# Swapping side chains on a minibinder for an IS110 transposase

The surface this minibinder covers is a mostly helical patch on an IS110 family transposase from Bacilli, where exposed hydrophobic side chains lie among polar and charged ones.

The target sequence, which may be a single domain of the protein: MEDVLRSCCAGLDIHQKVIVACVIRSIDGKKRPEKFFASFDITTRGLFELSDWLVSYDVTHISMESTGVYWKYVWRILQNHFELQLANPRQIKNIP

The 64-residue starting binder: MSEKDVLKIVDAIDAGKLPTQEIFNLRNAFLKKYAKKSSPKKLRRRANLLKAIFKRKYGAAAAQ

The binder's helix 1 lies against target residues T43, T44, R45 and F48, while its helix 3 runs across target F48, D52 and V55 and the stretch from Y73 to H81. All structures and effects on binding here are computed, not measured.

Each step makes one or two swaps in the parent sequence, meaning the best design so far, and is compared with it.

## D14S

Binder D14, on helix 1, touches target T43 and hydrogen-bonds to target T44 and to the backbone of T44 and R45. Can a serine do the same job?

Predicted affinity is far lower, and the variant has no reliable placement on the target. Serine is shorter and uncharged, so it probably cannot replace a carboxylate that accepts hydrogen bonds at the start of a target helix.

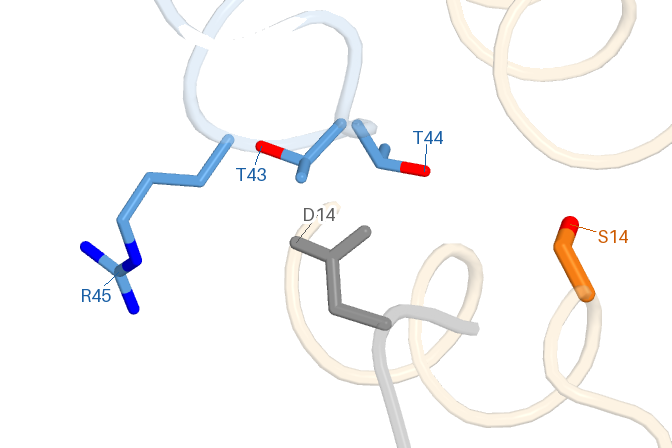
D14S laid onto the parent's pose near target T43, T44 and R45, with the old side chain gray, the new one orange and target residues blue. In every panel, a dashed line is a polar contact in that particular model; only those that persist from model to model count as bonds in the text.

## R56E

On helix 3, binder R56 rests against target Y73 and R76, close to the latter's positive charge. What does reversing its charge do?

The variant is predicted to bind better and becomes the parent sequence. E56 keeps both neighbors, reaches target I77 and forms a salt bridge with R76, although binder I53 loses touch with target F48. Turning repulsion into attraction is the likely benefit.

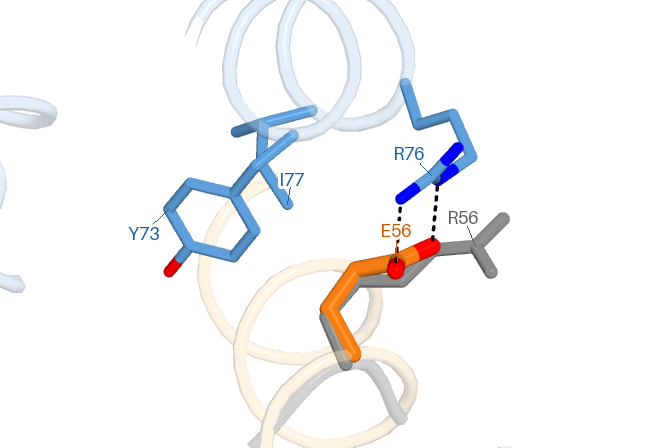
R56E with target Y73, R76 and I77.

## V6F/R45H

Binder V6, on helix 1, only grazes target F48. The binder's R45, on helix 3, hydrogen-bonds to target S51, pairs with D52 and touches V55. How do rings fare at both positions?

The pair comes out ahead in the prediction, and both swaps are carried forward. F6 sits against target F48, while H45 keeps only the V55 contact. Elsewhere, binder I13 meets target T44, and binder K41 reaches target V55 and D58. Better cover for F48 may outweigh the lost polar bonds, but neither swap is tested alone.

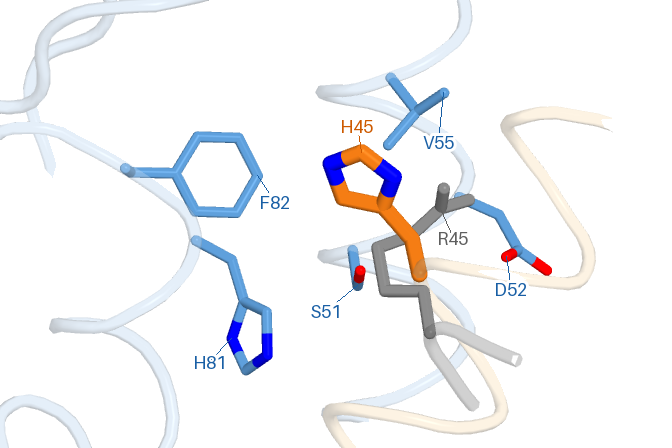
The binder's R45H with target S51, D52, V55, H81 and F82.

## I13N/K57V

Binder I13 leans on target T44 from helix 1, and binder K57 brushes target T44 and Y73 from helix 3. What if the first turns polar and the second hydrophobic?

This variant is predicted to bind far worse, with no dependable bound arrangement. Losing hydrophobic cover on target T44 is a plausible cause, though K57V may contribute.

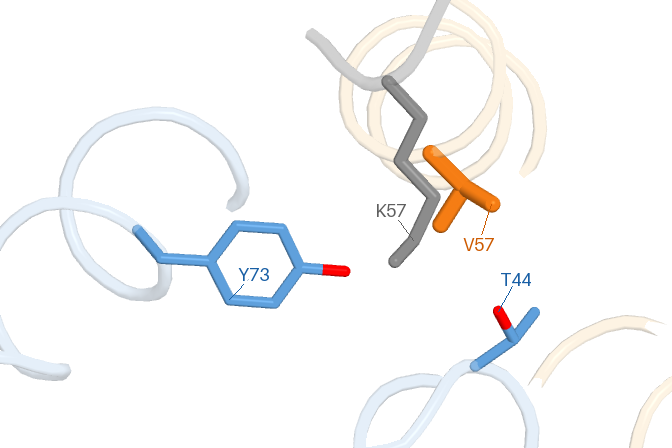
K57V with target T44 and Y73.

## V10L/K41T

Binder V10, on helix 1, nestles among target T44, R45 and F48. Binder K41, on helix 3, touches target V55 and forms a salt bridge with D58. Do leucine and threonine suit these places?

Together they are expected to reduce affinity sharply. L10 keeps the same neighbors and adds a backbone hydrogen bond to target T44, but T41 makes no lasting contact. Packing shifts elsewhere too: target F48 gains binder L7 and loses binder L50. The longer leucine may nudge the helices out of position, an effect this step cannot separate from the lost salt bridge.

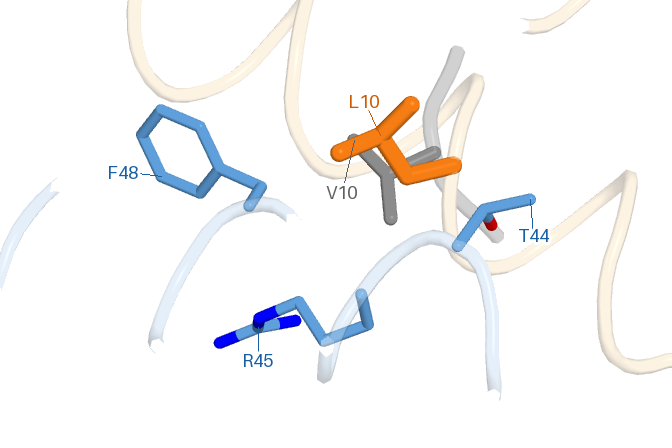
V10L with target T44, R45 and F48.

## L50A

Binder L50 presses on target F48 from helix 3. Is an alanine enough here?

In the prediction it scores far below the parent sequence. A50 still touches F48, but a methyl group presumably buries much less of the ring than leucine does.

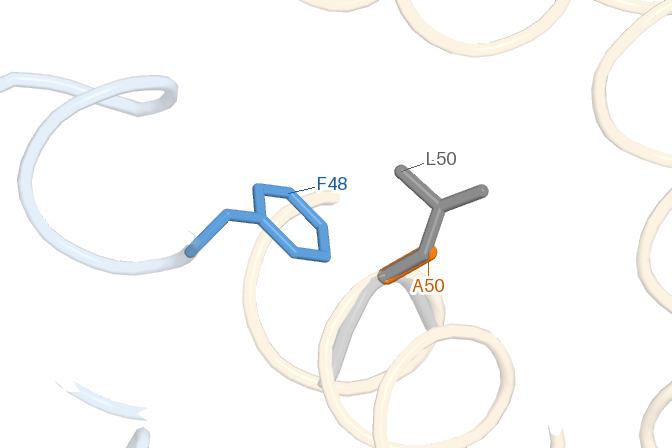
L50A beside target F48.

## F6M/V10H

Binder F6 and V10 both contact target F48, and V10 also meets target T44 and R45. What happens with methionine and histidine in their places?

The variant falls far behind in the prediction. M6 stays on F48, whereas H10 touches only T44 and R45. A bulky, polar histidine may fit this site poorly, and losing the aromatic ring at binder position 6 could add to the cost.

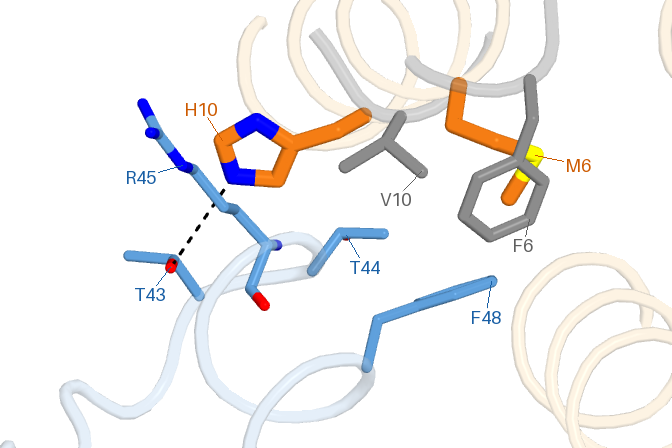
F6M and V10H with target T43, T44, R45 and F48.

## R46T/A52F

On helix 3, binder R46 lies against target F48 and forms a salt bridge with target D52, while binder A52 touches target I77. Can one shrink as the other grows?

Predicted affinity is much lower, and no trustworthy pose emerges. Threonine cannot make the salt bridge, and phenylalanine may crowd I77, so either swap could be responsible.

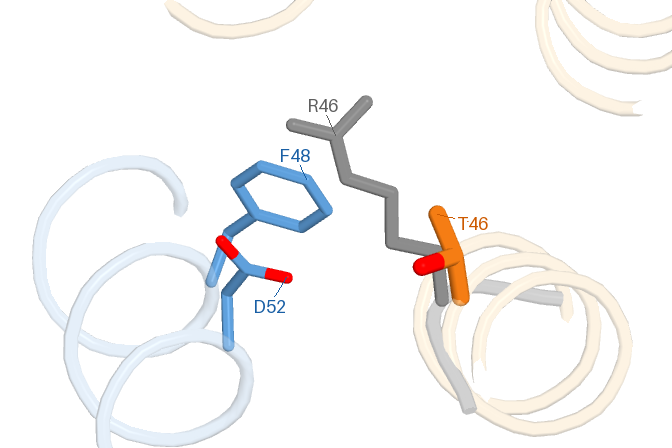
R46T with target F48 and D52.

## R46K/L50I

Binder R46 and L50 both lie on target F48, with R46 also paired to target D52. Are their close chemical relatives interchangeable with them?

The combination is predicted to bind much worse. K46 and I50 keep the same partners, so their own contacts do not explain the drop. Farther away, binder H45 gains target S51 and H81, but binder D14 loses target T43, and binder K41 loses target V55 and D58. The altered shapes may seat the binder differently.

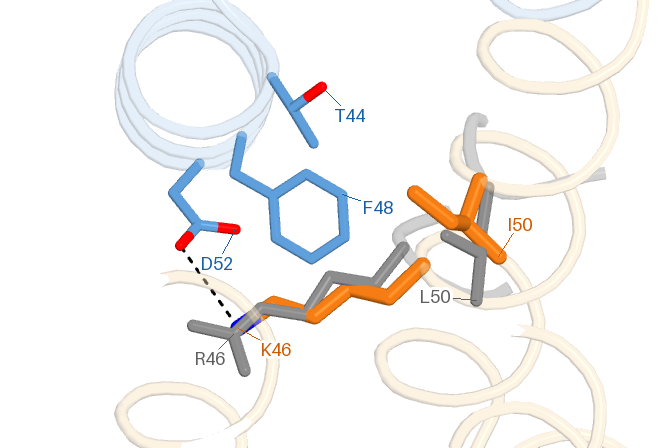
R46K and L50I with target T44, F48 and D52.

## D11M

Binder D11, on helix 1, forms a salt bridge with the target's R45. How does an uncharged methionine compare?

The swap is expected to reduce affinity greatly. M11 finds no stable partner on the target, which suggests that the charge pair is an important part of helix 1's hold.

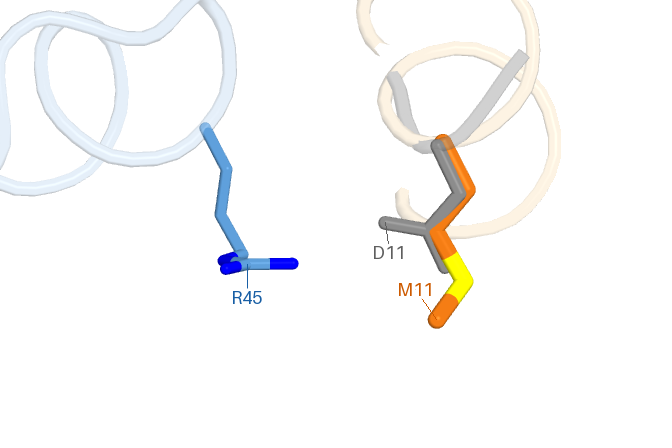
D11M beside target R45.

## I13Q/H45F

Binder I13 contacts target T44, and binder H45 contacts target V55. What do glutamine and phenylalanine bring?

They come out far behind in the prediction. Yet Q13 still touches T44, F45 spreads over target V55, H81 and F82, and binder I53 gains target L47. The contacts offer no clear explanation. Both steps that make binder position 13 polar fare badly, hinting at a hydrophobic preference, though each includes a second swap.

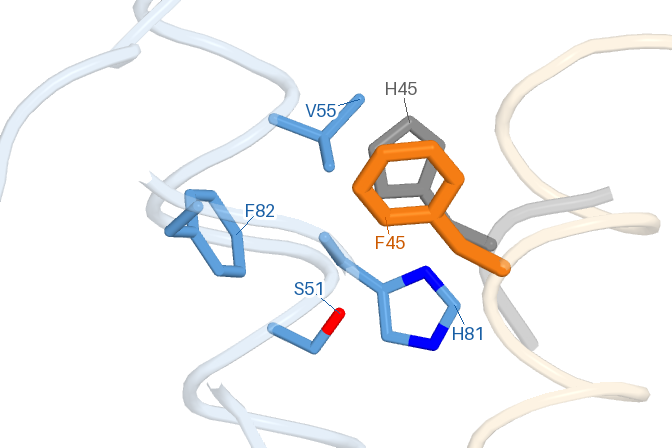
H45F with target S51, V55, H81 and F82.

## L7Q/H45V

Binder L7 rests on the target's R45 from helix 1, while binder H45 sits against target V55. What about an amide at the first site and a small hydrophobic group at the second?

Predicted affinity is higher, and this variant becomes the parent sequence. Q7 hydrogen-bonds to target R45, and V45 touches target V55 and H81. Binder L49 gains target N80 as binder N48 leaves H81. Glutamine plausibly suits an exposed arginine, and valine a compact hydrophobic contact, but the credit cannot be divided.

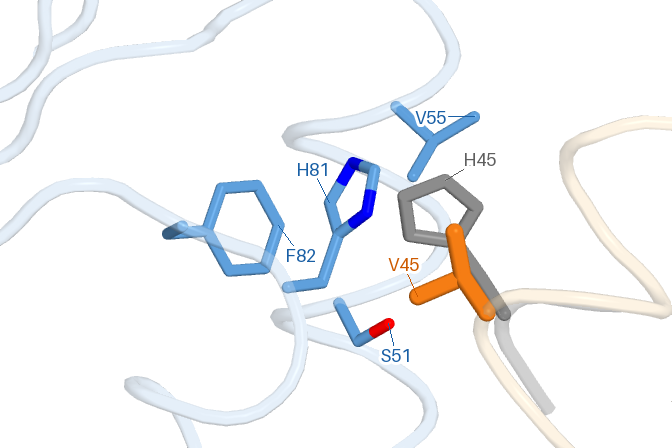
H45V with target S51, V55, H81 and F82.

## R46K/K57F

Binder R46 engages target F48 and D52, whereas binder K57 only skims target T44 and Y73. How does lysine at 46 work alongside a ring at 57?

The modelled complex scores far below the parent sequence. K46 retains the packing and salt bridge, and F57 settles against target Y73, while binder L49 loses target N80. R46K has now appeared in two large losses, so arginine's reach and flat charged group may matter, although neither step isolates it.

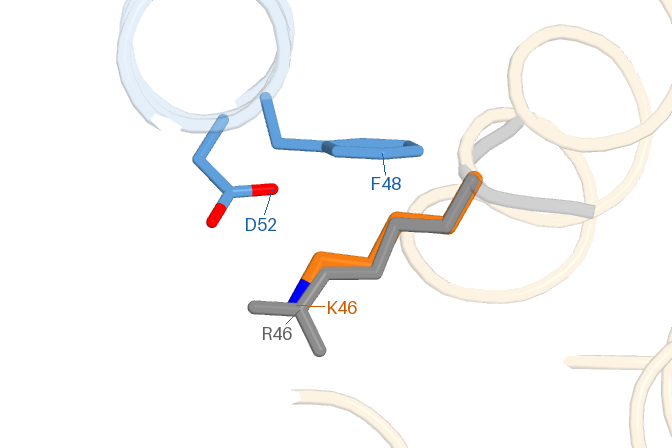
R46K with target F48 and D52.

## L50V

Binder L50 helps cover target F48. Can valine, also hydrophobic but a carbon shorter, stand in?

It is predicted to bind far worse. V50 still reaches F48, though binder L49 slips away from target N80. Taken with alanine, and more tentatively isoleucine, this suggests that the site needs leucine's particular length and branching.

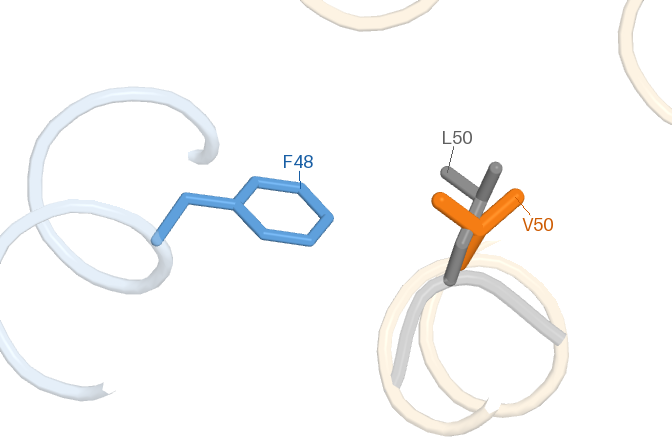
L50V beside target F48.

## K41V

Binder K41 lies along target V55 and pairs with target D58. What follows from trading it for valine?

Predicted affinity is essentially unchanged, and the parent sequence stays. V41 loses the salt bridge and hardly reaches V55. A charge pair at the rim probably gains little over leaving both partners in water, in contrast to the one made by binder D11.

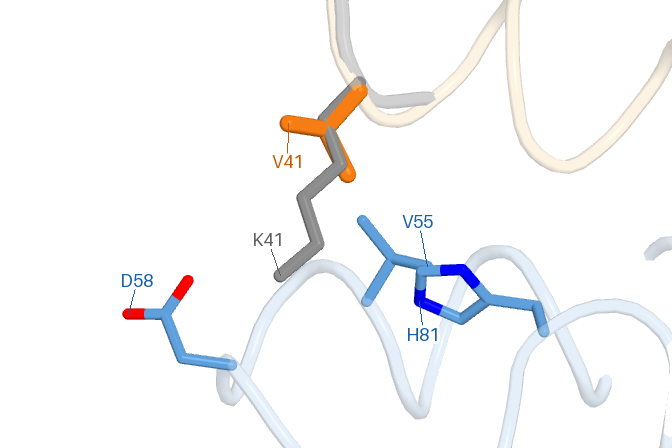
K41V with target V55, D58 and H81.

## V10S

Binder V10 fills the space between target T44, R45 and F48. Does a small polar residue fit there?

Serine comes out behind in the prediction. It keeps the same neighbors, while binder L49 loses target N80. Serine probably fills the space less completely and puts a hydroxyl where nonpolar surface is preferred.

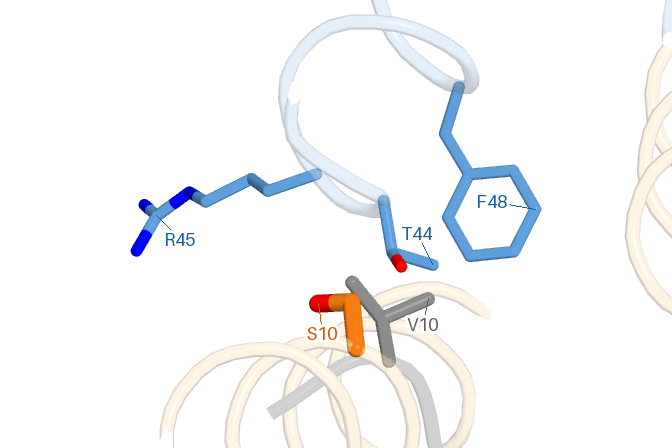
V10S with target T44, R45 and F48.

## V10I/N48K

Binder V10 contacts target T44, R45 and F48, and binder N48, on helix 3, just brushes target N80. What comes of lengthening both?

The prediction is about level, so neither swap is kept. I10 holds valine's contacts, K48 touches and hydrogen-bonds to target H81, and binder L49 loses target N80. Isoleucine branches next to the backbone as valine does, which may make it acceptable, though the two swaps could also offset each other.

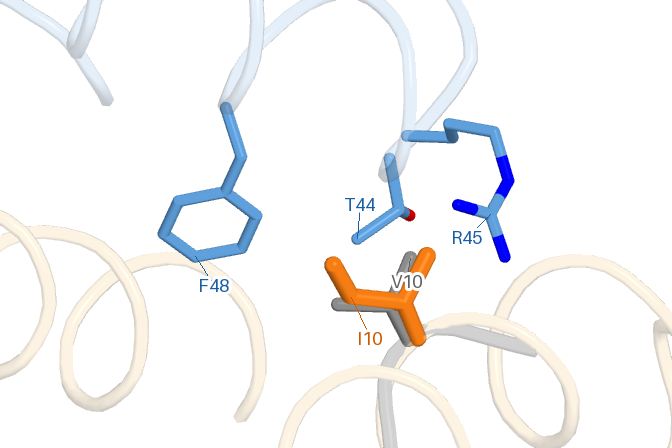
V10I with target T44, R45 and F48.

## D11P/D14L

Binder D11 pairs with target R45, and binder D14 touches target T43 and hydrogen-bonds to T44 and the neighboring backbone. How does helix 1 respond to proline and leucine?

The swaps are expected to reduce affinity severely. Neither new residue keeps a steady contact, and the pose changes: binder F6 leaves target F48, and binder V10 leaves target T44 and R45. Binder L31 and Y34 meet F48 instead. Removing the polar anchors probably releases helix 1, which proline may also distort.

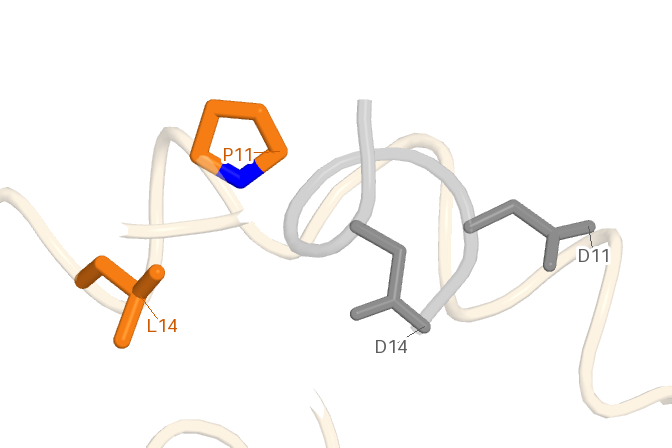
D11P and D14L, with the parent binder laid onto the variant's pose.

## The design with V6F/L7Q/R45V/R56E

The best design overall comes from the L7Q/H45V step and also carries R56E and V6F. It is predicted to bind far better than the start, and its interface is modelled with confidence.

Its sequence: MSEKDFQKIVDAIDAGKLPTQEIFNLRNAFLKKYAKKSSPKKLRVRANLLKAIFKEKYGAAAAQ

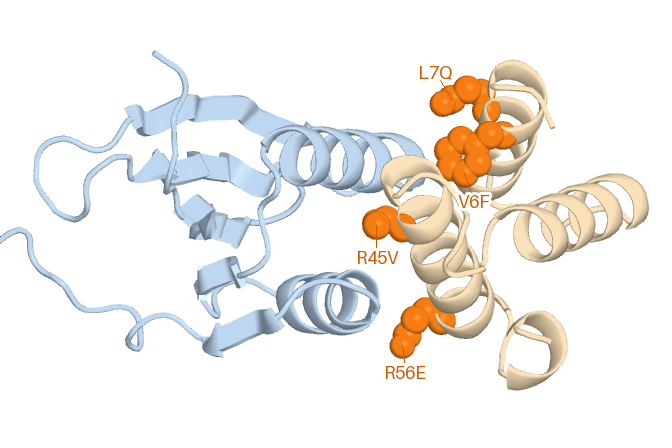
The final complex, with the target pale blue, the binder pale orange and side chains that differ from the start as orange spheres.

## What this target wants from a binder

The predictions favor close hydrophobic packing around target F48, supplied by binder F6, V10, L49, L50 and I53 along with the side chain of R46. Shape appears to matter: position 50 prefers leucine, and position 10 valine or perhaps isoleucine. Binder L49, A52 and I53 also cover target I77, though L49 and I53 are never varied.

Around that core, they favor acidic binder residues: D14 for the backbone of target T44 and R45, D11 for the charge of target R45, and E56 for target R76. Evidence from paired swaps also supports isoleucine at binder position 13, arginine at 46 facing target D52, and glutamine at 7 together with valine at 45. The salt bridge from binder K41 looks dispensable.

The predictions argue against removing the aspartates at binder positions 11 and 14, placing a positive charge beside target R76, shrinking binder L50, or making binder position 10 polar. Even conservative swaps near target F48 deserve caution, since a side chain can keep all its neighbors and still lose much of the predicted affinity.